# Reading a minibinder's interface with a bacterial endoribonuclease

Picture a leucine on a strand near the start of a protein chain, with binder side chains gathered around it. It belongs to our target, a bacterial endoribonuclease, and our binder is a 92-residue miniprotein. Every structure and effect we discuss is a model's prediction, untested by experiment.

Here is the target: MEIVNPPGWAKPLGYNNGVKATGTFLAVAGQVGWDKDSKLVGDDFVKQFAQALQNVVDVVKAAGGKAENIVRLAIFIGSKDEYNASLKALGPEYRRIMGKHFPAMTCLQVAGFVEAGAKVEIEGFAVL

And here is the starting binder: MLNLEEKSREELEKIIRLQVKFIKDKSGGKQSFGPVPVGEEVLKAMKAGDPDAINFDNYDEEDLRNVILTILNILDSQGEEEEFLKVLKENQ

Modelled complex:
Amino acid sequence: MEIVNPPGWAKPLGYNNGVKATGTFLAVAGQVGWDKDSKLVGDDFVKQFAQALQNVVDVVKAAGGKAENIVRLAIFIGSKDEYNASLKALGPEYRRIMGKHFPAMTCLQVAGFVEAGAKVEIEGFAVL
Amino acid sequence: MLNLEEKSREELEKIIRLQVKFIKDKSGGKQSFGPVPVGEEVLKAMKAGDPDAINFDNYDEEDLRNVILTILNILDSQGEEEEFLKVLKENQ
Repeated sequence: MEIVNPPGWAKPLGYNNGVKATGTFLAVAGQVGWDKDSKLVGDDFVKQFAQALQNVVDVVKAAGGKAENIVRLAIFIGSKDEYNASLKALGPEYRRIMGKHFPAMTCLQVAGFVEAGAKVEIEGFAVL
Repeated sequence: MLNLEEKSREELEKIIRLQVKFIKDKSGGKQSFGPVPVGEEVLKAMKAGDPDAINFDNYDEEDLRNVILTILNILDSQGEEEEFLKVLKENQ
């Protein structure tokens, strides 16, 4: 796995501009904050975020990988206001689940989710 | 190495200001931030490279400890945690 940041660009913190890897490509479907029985873990944004991120990592683990194999996360949120209000609490959950690994990332507000009550959806790509 | 549970609120705030200063110094003021979950006021200060402008009114002590750990995790991912901890020790 090779981190790719163009020379002369600003130093990225909390993400990388690109990740280059060779191996088996694993696409991880969008994960909402639901448990193994497809039940949302409540209406709290931080809990849904942590569960959604853990679900992505659990799919990677089921394929024989680990969080460090994730090359990209795309994070879709329902409300920027709710996300911003939760920022102080999201760091510990990210650190617990992803450790020191910061892949390429997208974070966008969307108009809504197909899953009723979902506040966040996270998809990932890994190379094993 | 960092026992954040024993630190006063004032000490926690000072650590965050030093983290913001360290990031600015290491990048020469040329940095970009992803979705860094440190709260709006800390993120604003990080983007501006201005450690003294941070308004901590909406942060409790648990928030401050979590912000410190979040920033340390980012620094460690870049191989800069040990250098920061040395700077922190020199500023105690």

Our leucine is the target's Leu13. The binder lays a strand alongside it and rests its third helix against the target's Lys88 and Arg95. Each trial makes replacements in the binder, always starting from the running best.

## The strand and the third helix

We begin with p.Phe33Met/p.Asn66Tyr. Phe33, in the binder's strand, lies against the target's Leu13, and Asn66, in the third helix, against its Pro92. As a variant of the running best, this is predicted to be an equally effective binder, so we leave it. Methionine still meets Leu13, and tyrosine spreads over the target's Leu87, Lys88, Ala89 and Pro92. But the binder's Asn58 loses a hydrogen bond to Lys88, so gains and losses may cancel.

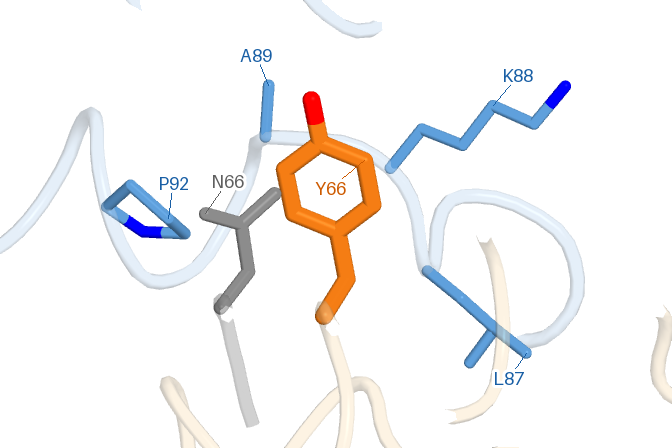
Here is p.Asn66Tyr by the target's Leu87, Lys88, Ala89 and Pro92, with the old side chain gray, the new one orange and the target blue. Each close-up shows one of several predicted models, with close polar atoms joined by dashes; the text follows the consensus of the predictions, so the two can differ.

Next comes p.Tyr59Trp/p.Gln78Met. Tyr59, in a loop, leans on the target's Lys88, while Gln78, in the third helix, hydrogen-bonds to the backbone of its Pro12. In this model, the pair leaves the binder no better or worse, and we move on. Tryptophan keeps the Lys88 contact, and methionine trades the hydrogen bond for packing on the target's Lys11 and Leu13. That may just offset the loss of polar links, including the binder's Glu80 salt bridge to Lys11.

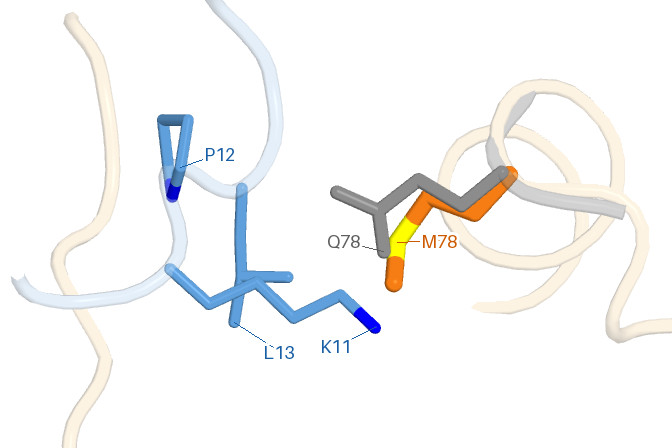
We see p.Gln78Met beside the target's Lys11, Pro12 and Leu13.

Now take p.Ser27Glu/p.Asp63Trp. Ser27, in the first helix, touches the target's Lys11, and Asp63, in the third, forms a salt bridge with its Lys88. With these replacements, predicted affinity falls sharply, and we discard them. The model cannot place the binder reliably. Tryptophan has no charge to offer lysine, a plausible cost, but either change could be responsible.

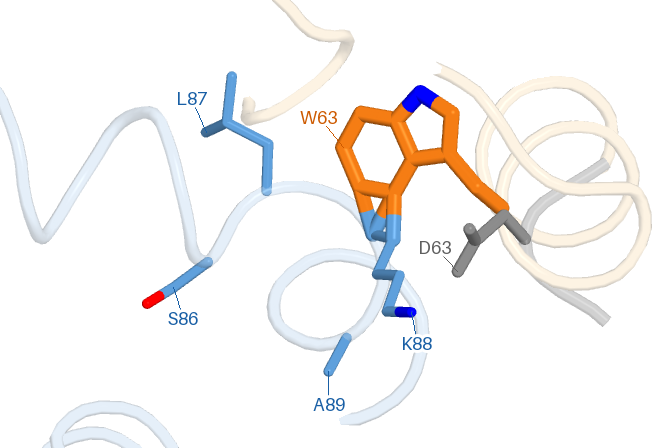
This is p.Asp63Trp near the target's Ser86, Leu87, Lys88 and Ala89.

Consider p.Gly34Ala/p.Asp63Asn. Gly34, just past the strand, makes a backbone hydrogen bond with the target's Leu13, and Asp63 pairs with its Lys88. The variant is predicted to be a weaker binder, and is dropped. Again the bound arrangement is uncertain. We might suspect the added methyl group or the missing charge, but cannot separate them.

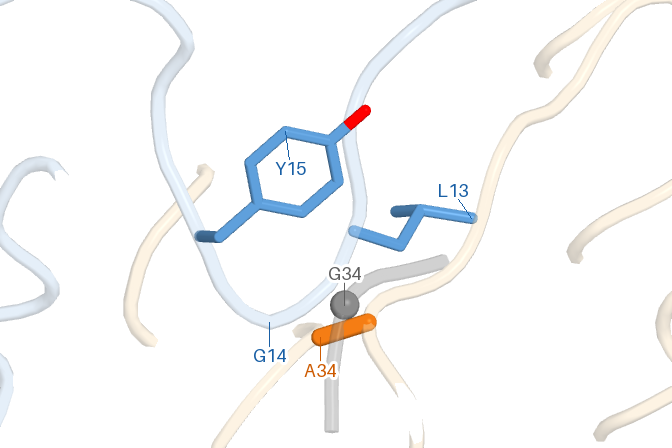
The view shows p.Gly34Ala with the target's Leu13, Gly14 and Tyr15.

We turn to p.Ser32Met/p.Asn73Glu. Ser32 pairs backbone to backbone with the target's Lys11 and Leu13 and hydrogen-bonds to its Tyr15. Asn73, in the third helix, touches the target's Arg95 and bonds to the Gly99 backbone. Modelled binding is about the same, so the running best stands. Methionine keeps the strand pairing and packs on Tyr15, while glutamate gives up Gly99 and lies against the target's Arg95 and Lys100. The pairing needs only backbone atoms, which may explain the tolerance at position 32.

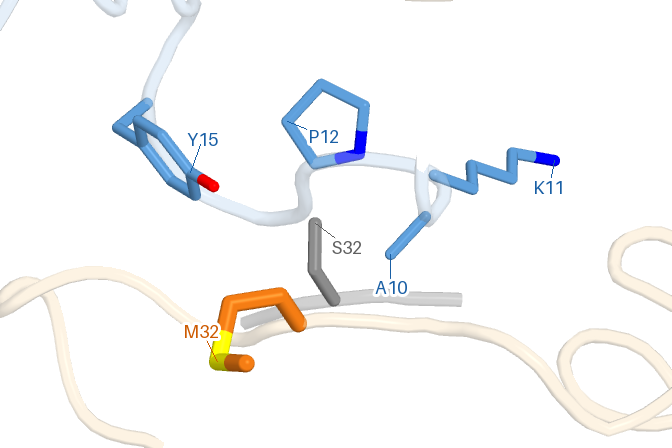
Here p.Ser32Met sits by the target's Ala10, Lys11, Pro12 and Tyr15.

## Between the target's Leu13 and Arg95

Our next trial is p.Lys26Glu/p.Ile74Met. Lys26, in the first helix, only grazes the target's Lys11, while Ile74, in the third, covers its Leu13, Gly14 and Phe102. Predicted affinity rises, and this becomes the running best. Glutamate remains peripheral, methionine meets Leu13 and Gly14, and the binder's Asn66 now hydrogen-bonds to the target's Arg95. A flexible methionine may let the helix settle, though the charge reversal near Lys11 could also help.

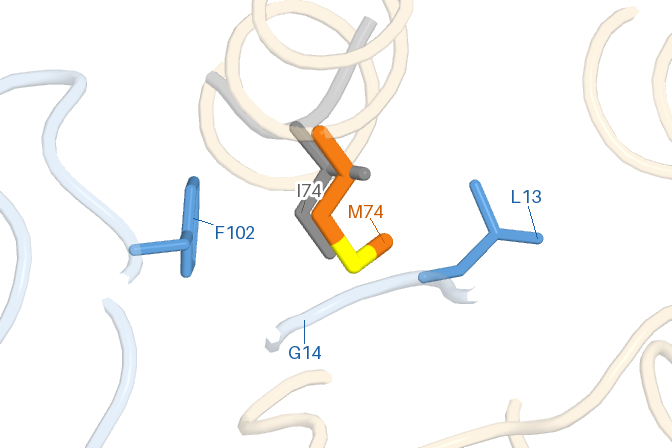
We see p.Ile74Met with the target's Leu13, Gly14 and Phe102.

Then we have p.Gly34Ser/p.Asn73Asp. Gly34 bonds to the target's Leu13 backbone, and Asn73 now rests on its Arg95, Lys100 and Phe102. This variant is expected to bind more weakly, and we set it aside. Serine touches the target's Tyr15 but loses the backbone bond, aspartate loses Arg95, and the binder's Gln31 slips off Lys11 and Leu13. Disturbed strand pairing is a reasonable suspect, though neither replacement is tested alone.

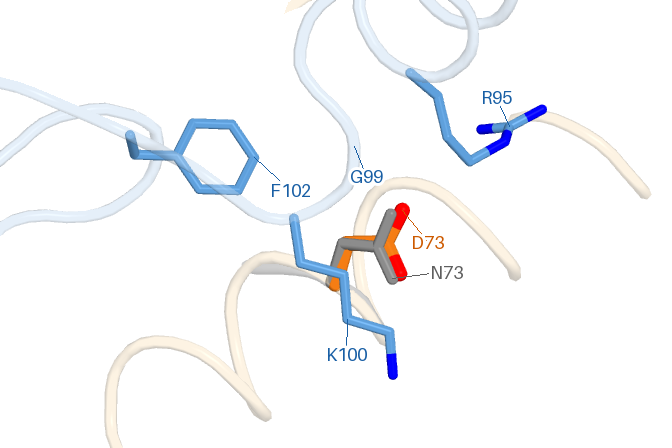
This is p.Asn73Asp among the target's Arg95, Gly99, Lys100 and Phe102.

Now consider p.Thr70Asp. Thr70, midway along the third helix, hydrogen-bonds to the target's Arg95. In this model, the replacement leaves the binder far better at binding, and we carry it forward. Aspartate forms a salt bridge with Arg95 and packs against the target's Gly91. The likely lesson is that a short acid supplies the arginine with a well-placed countercharge.

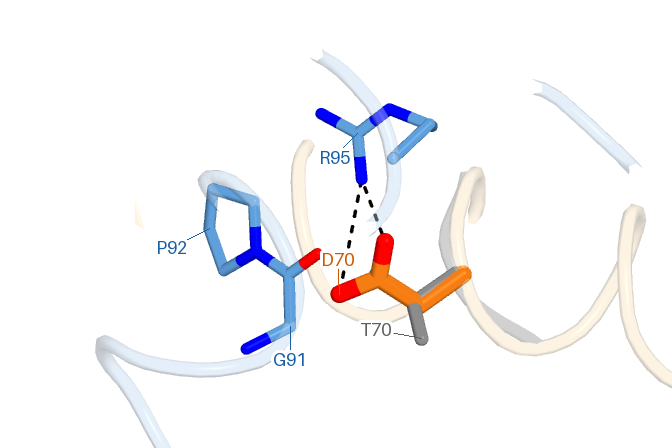
The view shows p.Thr70Asp by the target's Gly91, Pro92 and Arg95.

## The pocket and the neighbouring strand

We move to p.Val36Arg. Val36, in the loop after the strand, nestles among the target's Phe49, Leu90 and Tyr94. With this replacement, computed affinity falls steeply, so valine stays. Arginine reaches both aromatic rings but loses Leu90 and finds no salt bridge. This largely nonpolar pocket probably accommodates neither its size nor its charge.

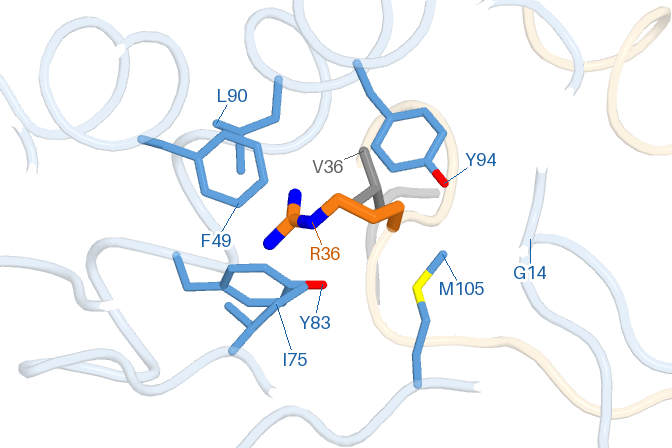
Here is p.Val36Arg amid target residues including Phe49, Leu90 and Tyr94.

Next is p.Gln31Phe/p.Leu69Asn. Gln31, in the strand, lies across the target's Lys11 and Leu13, and Leu69, in the third helix, against its Arg95. The variant is predicted to be a stronger binder, and becomes the running best. Both new residues keep those partners, and the binder's Met74 gains contact with the target's Phe102. A ring may cover leucine and the lysine's carbon chain better, and asparagine may suit the charged arginine, so the credit remains unassigned.

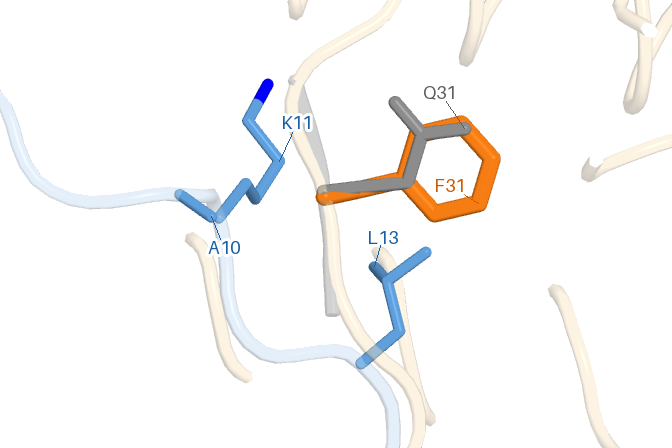
We see p.Gln31Phe beside the target's Ala10, Lys11 and Leu13.

Take p.Gly34Leu/p.Val36Arg, which alters both the backbone partner of the target's Leu13 and the residue in its Phe49 pocket. Modelled binding is far worse, and we keep neither replacement. No dependable complex emerges. Arginine alone is already costly, so we learn little about the leucine.

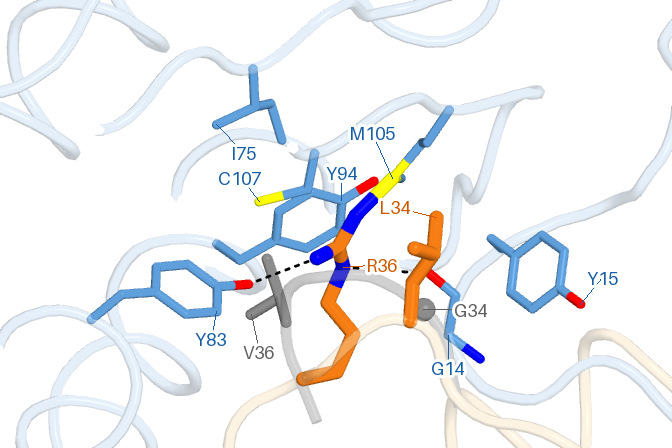
This shows p.Gly34Leu/p.Val36Arg with target residues including Gly14, Tyr15, Tyr94 and Met105.

## Along the third helix and the pocket

We come to p.Gln78His. Gln78 now touches the target's Lys11 and Pro12, hydrogen-bonding to the Pro12 backbone and to Asn16. Predicted affinity falls, so glutamine stays. Histidine keeps Lys11 and Pro12, but both it and the binder's Ser77 lose their bonds to Asn16. The ring seems unable to sustain this small network, which was not yet in place when methionine was tolerated here.

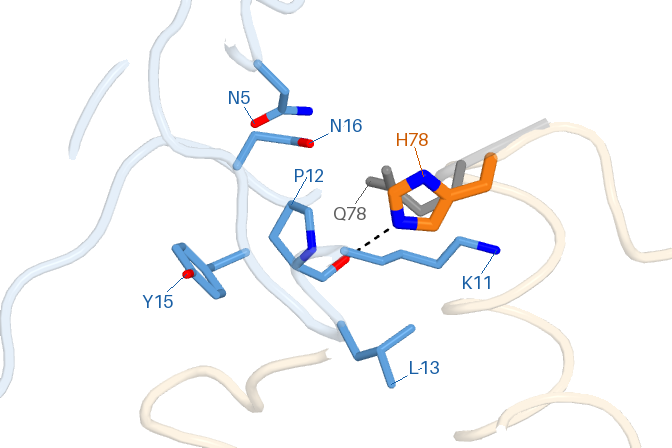
Here p.Gln78His lies near target residues including Lys11, Pro12 and Asn16.

Now try p.Asp63Trp/p.Asp70Glu. These aspartates form salt bridges with the target's Lys88 and Arg95, respectively. The variant is predicted to be a much weaker binder, and is discarded. Tryptophan still touches Lys88 and glutamate the target's Gly91, but both bridges vanish, which probably explains the drop. Notice that glutamate keeps the charge yet misses the arginine, though we cannot isolate its cost.

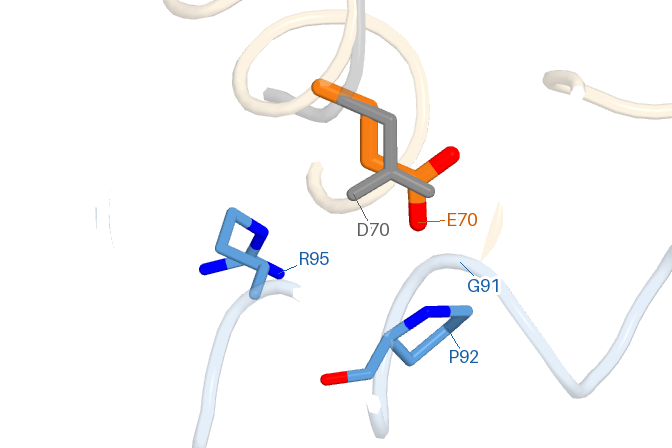
We see p.Asp70Glu with the target's Gly91, Pro92 and Arg95.

Consider p.Val36Leu/p.Leu43Gln. Val36 occupies the target's pocket of Phe49, Leu90 and Tyr94, while Leu43, in the second helix, just brushes its Leu87. In this model, the pair leaves binding far worse, and we drop it. Both positions keep their partners, but the binder's Pro35 loses the target's Ile75, and Met74 loses its Phe102. The larger leucine may displace the loop, or glutamine may unsettle the binder's own packing.

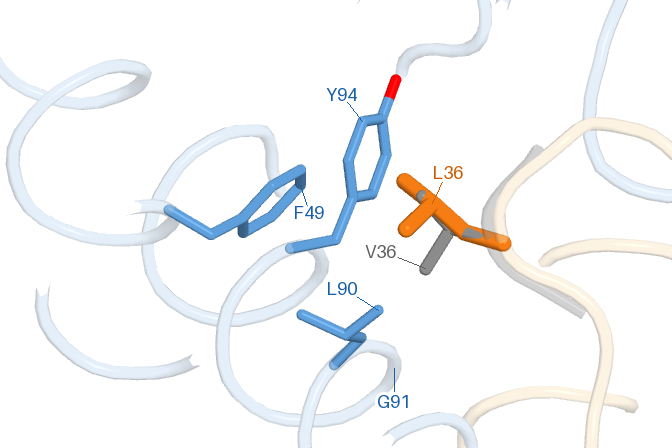
This is p.Val36Leu by the target's Phe49, Leu90, Gly91 and Tyr94.

Then comes p.Met74Ile, restoring the starting residue where methionine touches the target's Leu13 and Phe102. Predicted affinity falls sharply, so methionine stays. Isoleucine keeps both partners and adds the target's Gly14, yet hydrogen bonds from the binder's Asn66 to Arg95 and Ser77 to Asn16 disappear. Its branched shape may seat the helix less well. This supports a real contribution from methionine in the earlier pair.

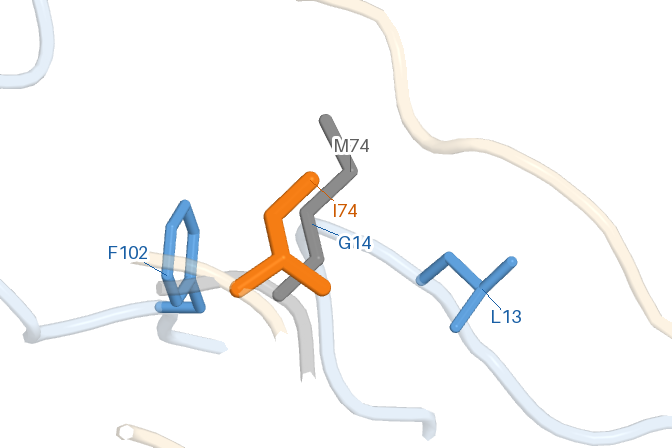
The view shows p.Met74Ile against the target's Leu13, Gly14 and Phe102.

## Around the target's Lys11

Take p.Phe31Tyr, where phenylalanine covers the target's Lys11 and Leu13. The variant is expected to be a weaker binder, and we keep phenylalanine. Tyrosine touches the same residues, so the contacts do not explain the difference. Perhaps its hydroxyl sheds water without finding a partner.

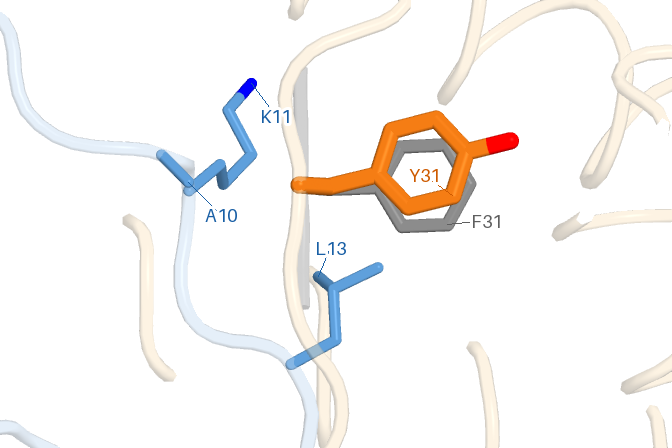
Here is p.Phe31Tyr beside the target's Ala10, Lys11 and Leu13.

Now consider p.Lys30Ser. Lys30, just before the strand, touches the target's Ala10, hydrogen-bonds to its Gly8 backbone and pairs backbone to backbone with its Lys11. In this model, binding becomes far worse, so lysine stays. Serine retains only Ala10, and the binder's Asn73 also loses its bond to the target's Gly99. Lysine's reach likely helps anchor the start of the strand.

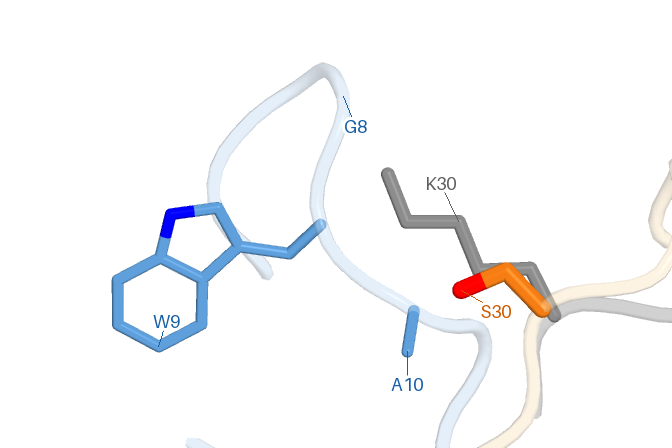
We see p.Lys30Ser near the target's Gly8, Trp9 and Ala10.

## What this target wants

Our best design overall carries p.Lys26Glu/p.Gln31Phe/p.Leu69Asn/p.Thr70Asp/p.Ile74Met. It is predicted to bind far better than the start, with a confidently modelled interface.

Its sequence is: MLNLEEKSREELEKIIRLQVKFIKDESGGKFSFGPVPVGEEVLKAMKAGDPDAINFDNYDEEDLRNVINDILNMLDSQGEEEEFLKVLKENQ

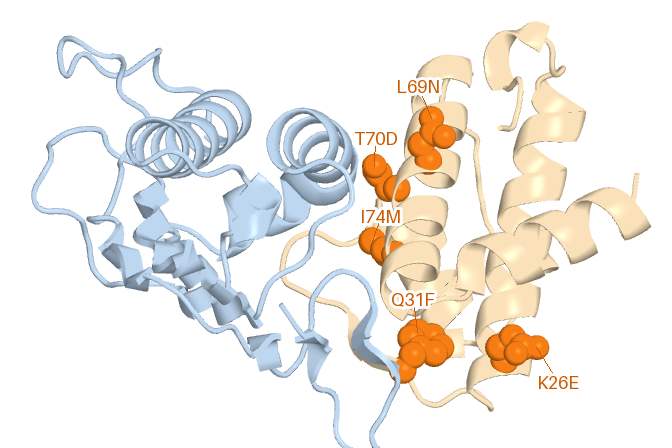
The whole final complex shows the target in pale blue, the binder in pale orange and the changed side chains as orange spheres.

The predictions favor a binder strand paired with the target's Lys11 and Leu13, anchored by a long lysine at binder position 30 and covered by phenylalanine at 31. They favor a compact valine at 36 for the nonpolar pocket. Along the third helix, they favor aspartate at 70 facing the target's Arg95, flexible methionine at 74 over its Leu13 and Phe102, and glutamine at 78 reaching its Pro12 and Asn16. Gly34 and Asp63 also look worth keeping, although their replacements are only ever tried in pairs.

The same predictions argue against arginine in the pocket, a short serine at 30, tyrosine at 31, branched isoleucine at 74 and histidine at 78. Above all, they favor preserving the strand pairing and the salt bridges to the target's Lys88 and Arg95 over simply touching more surface.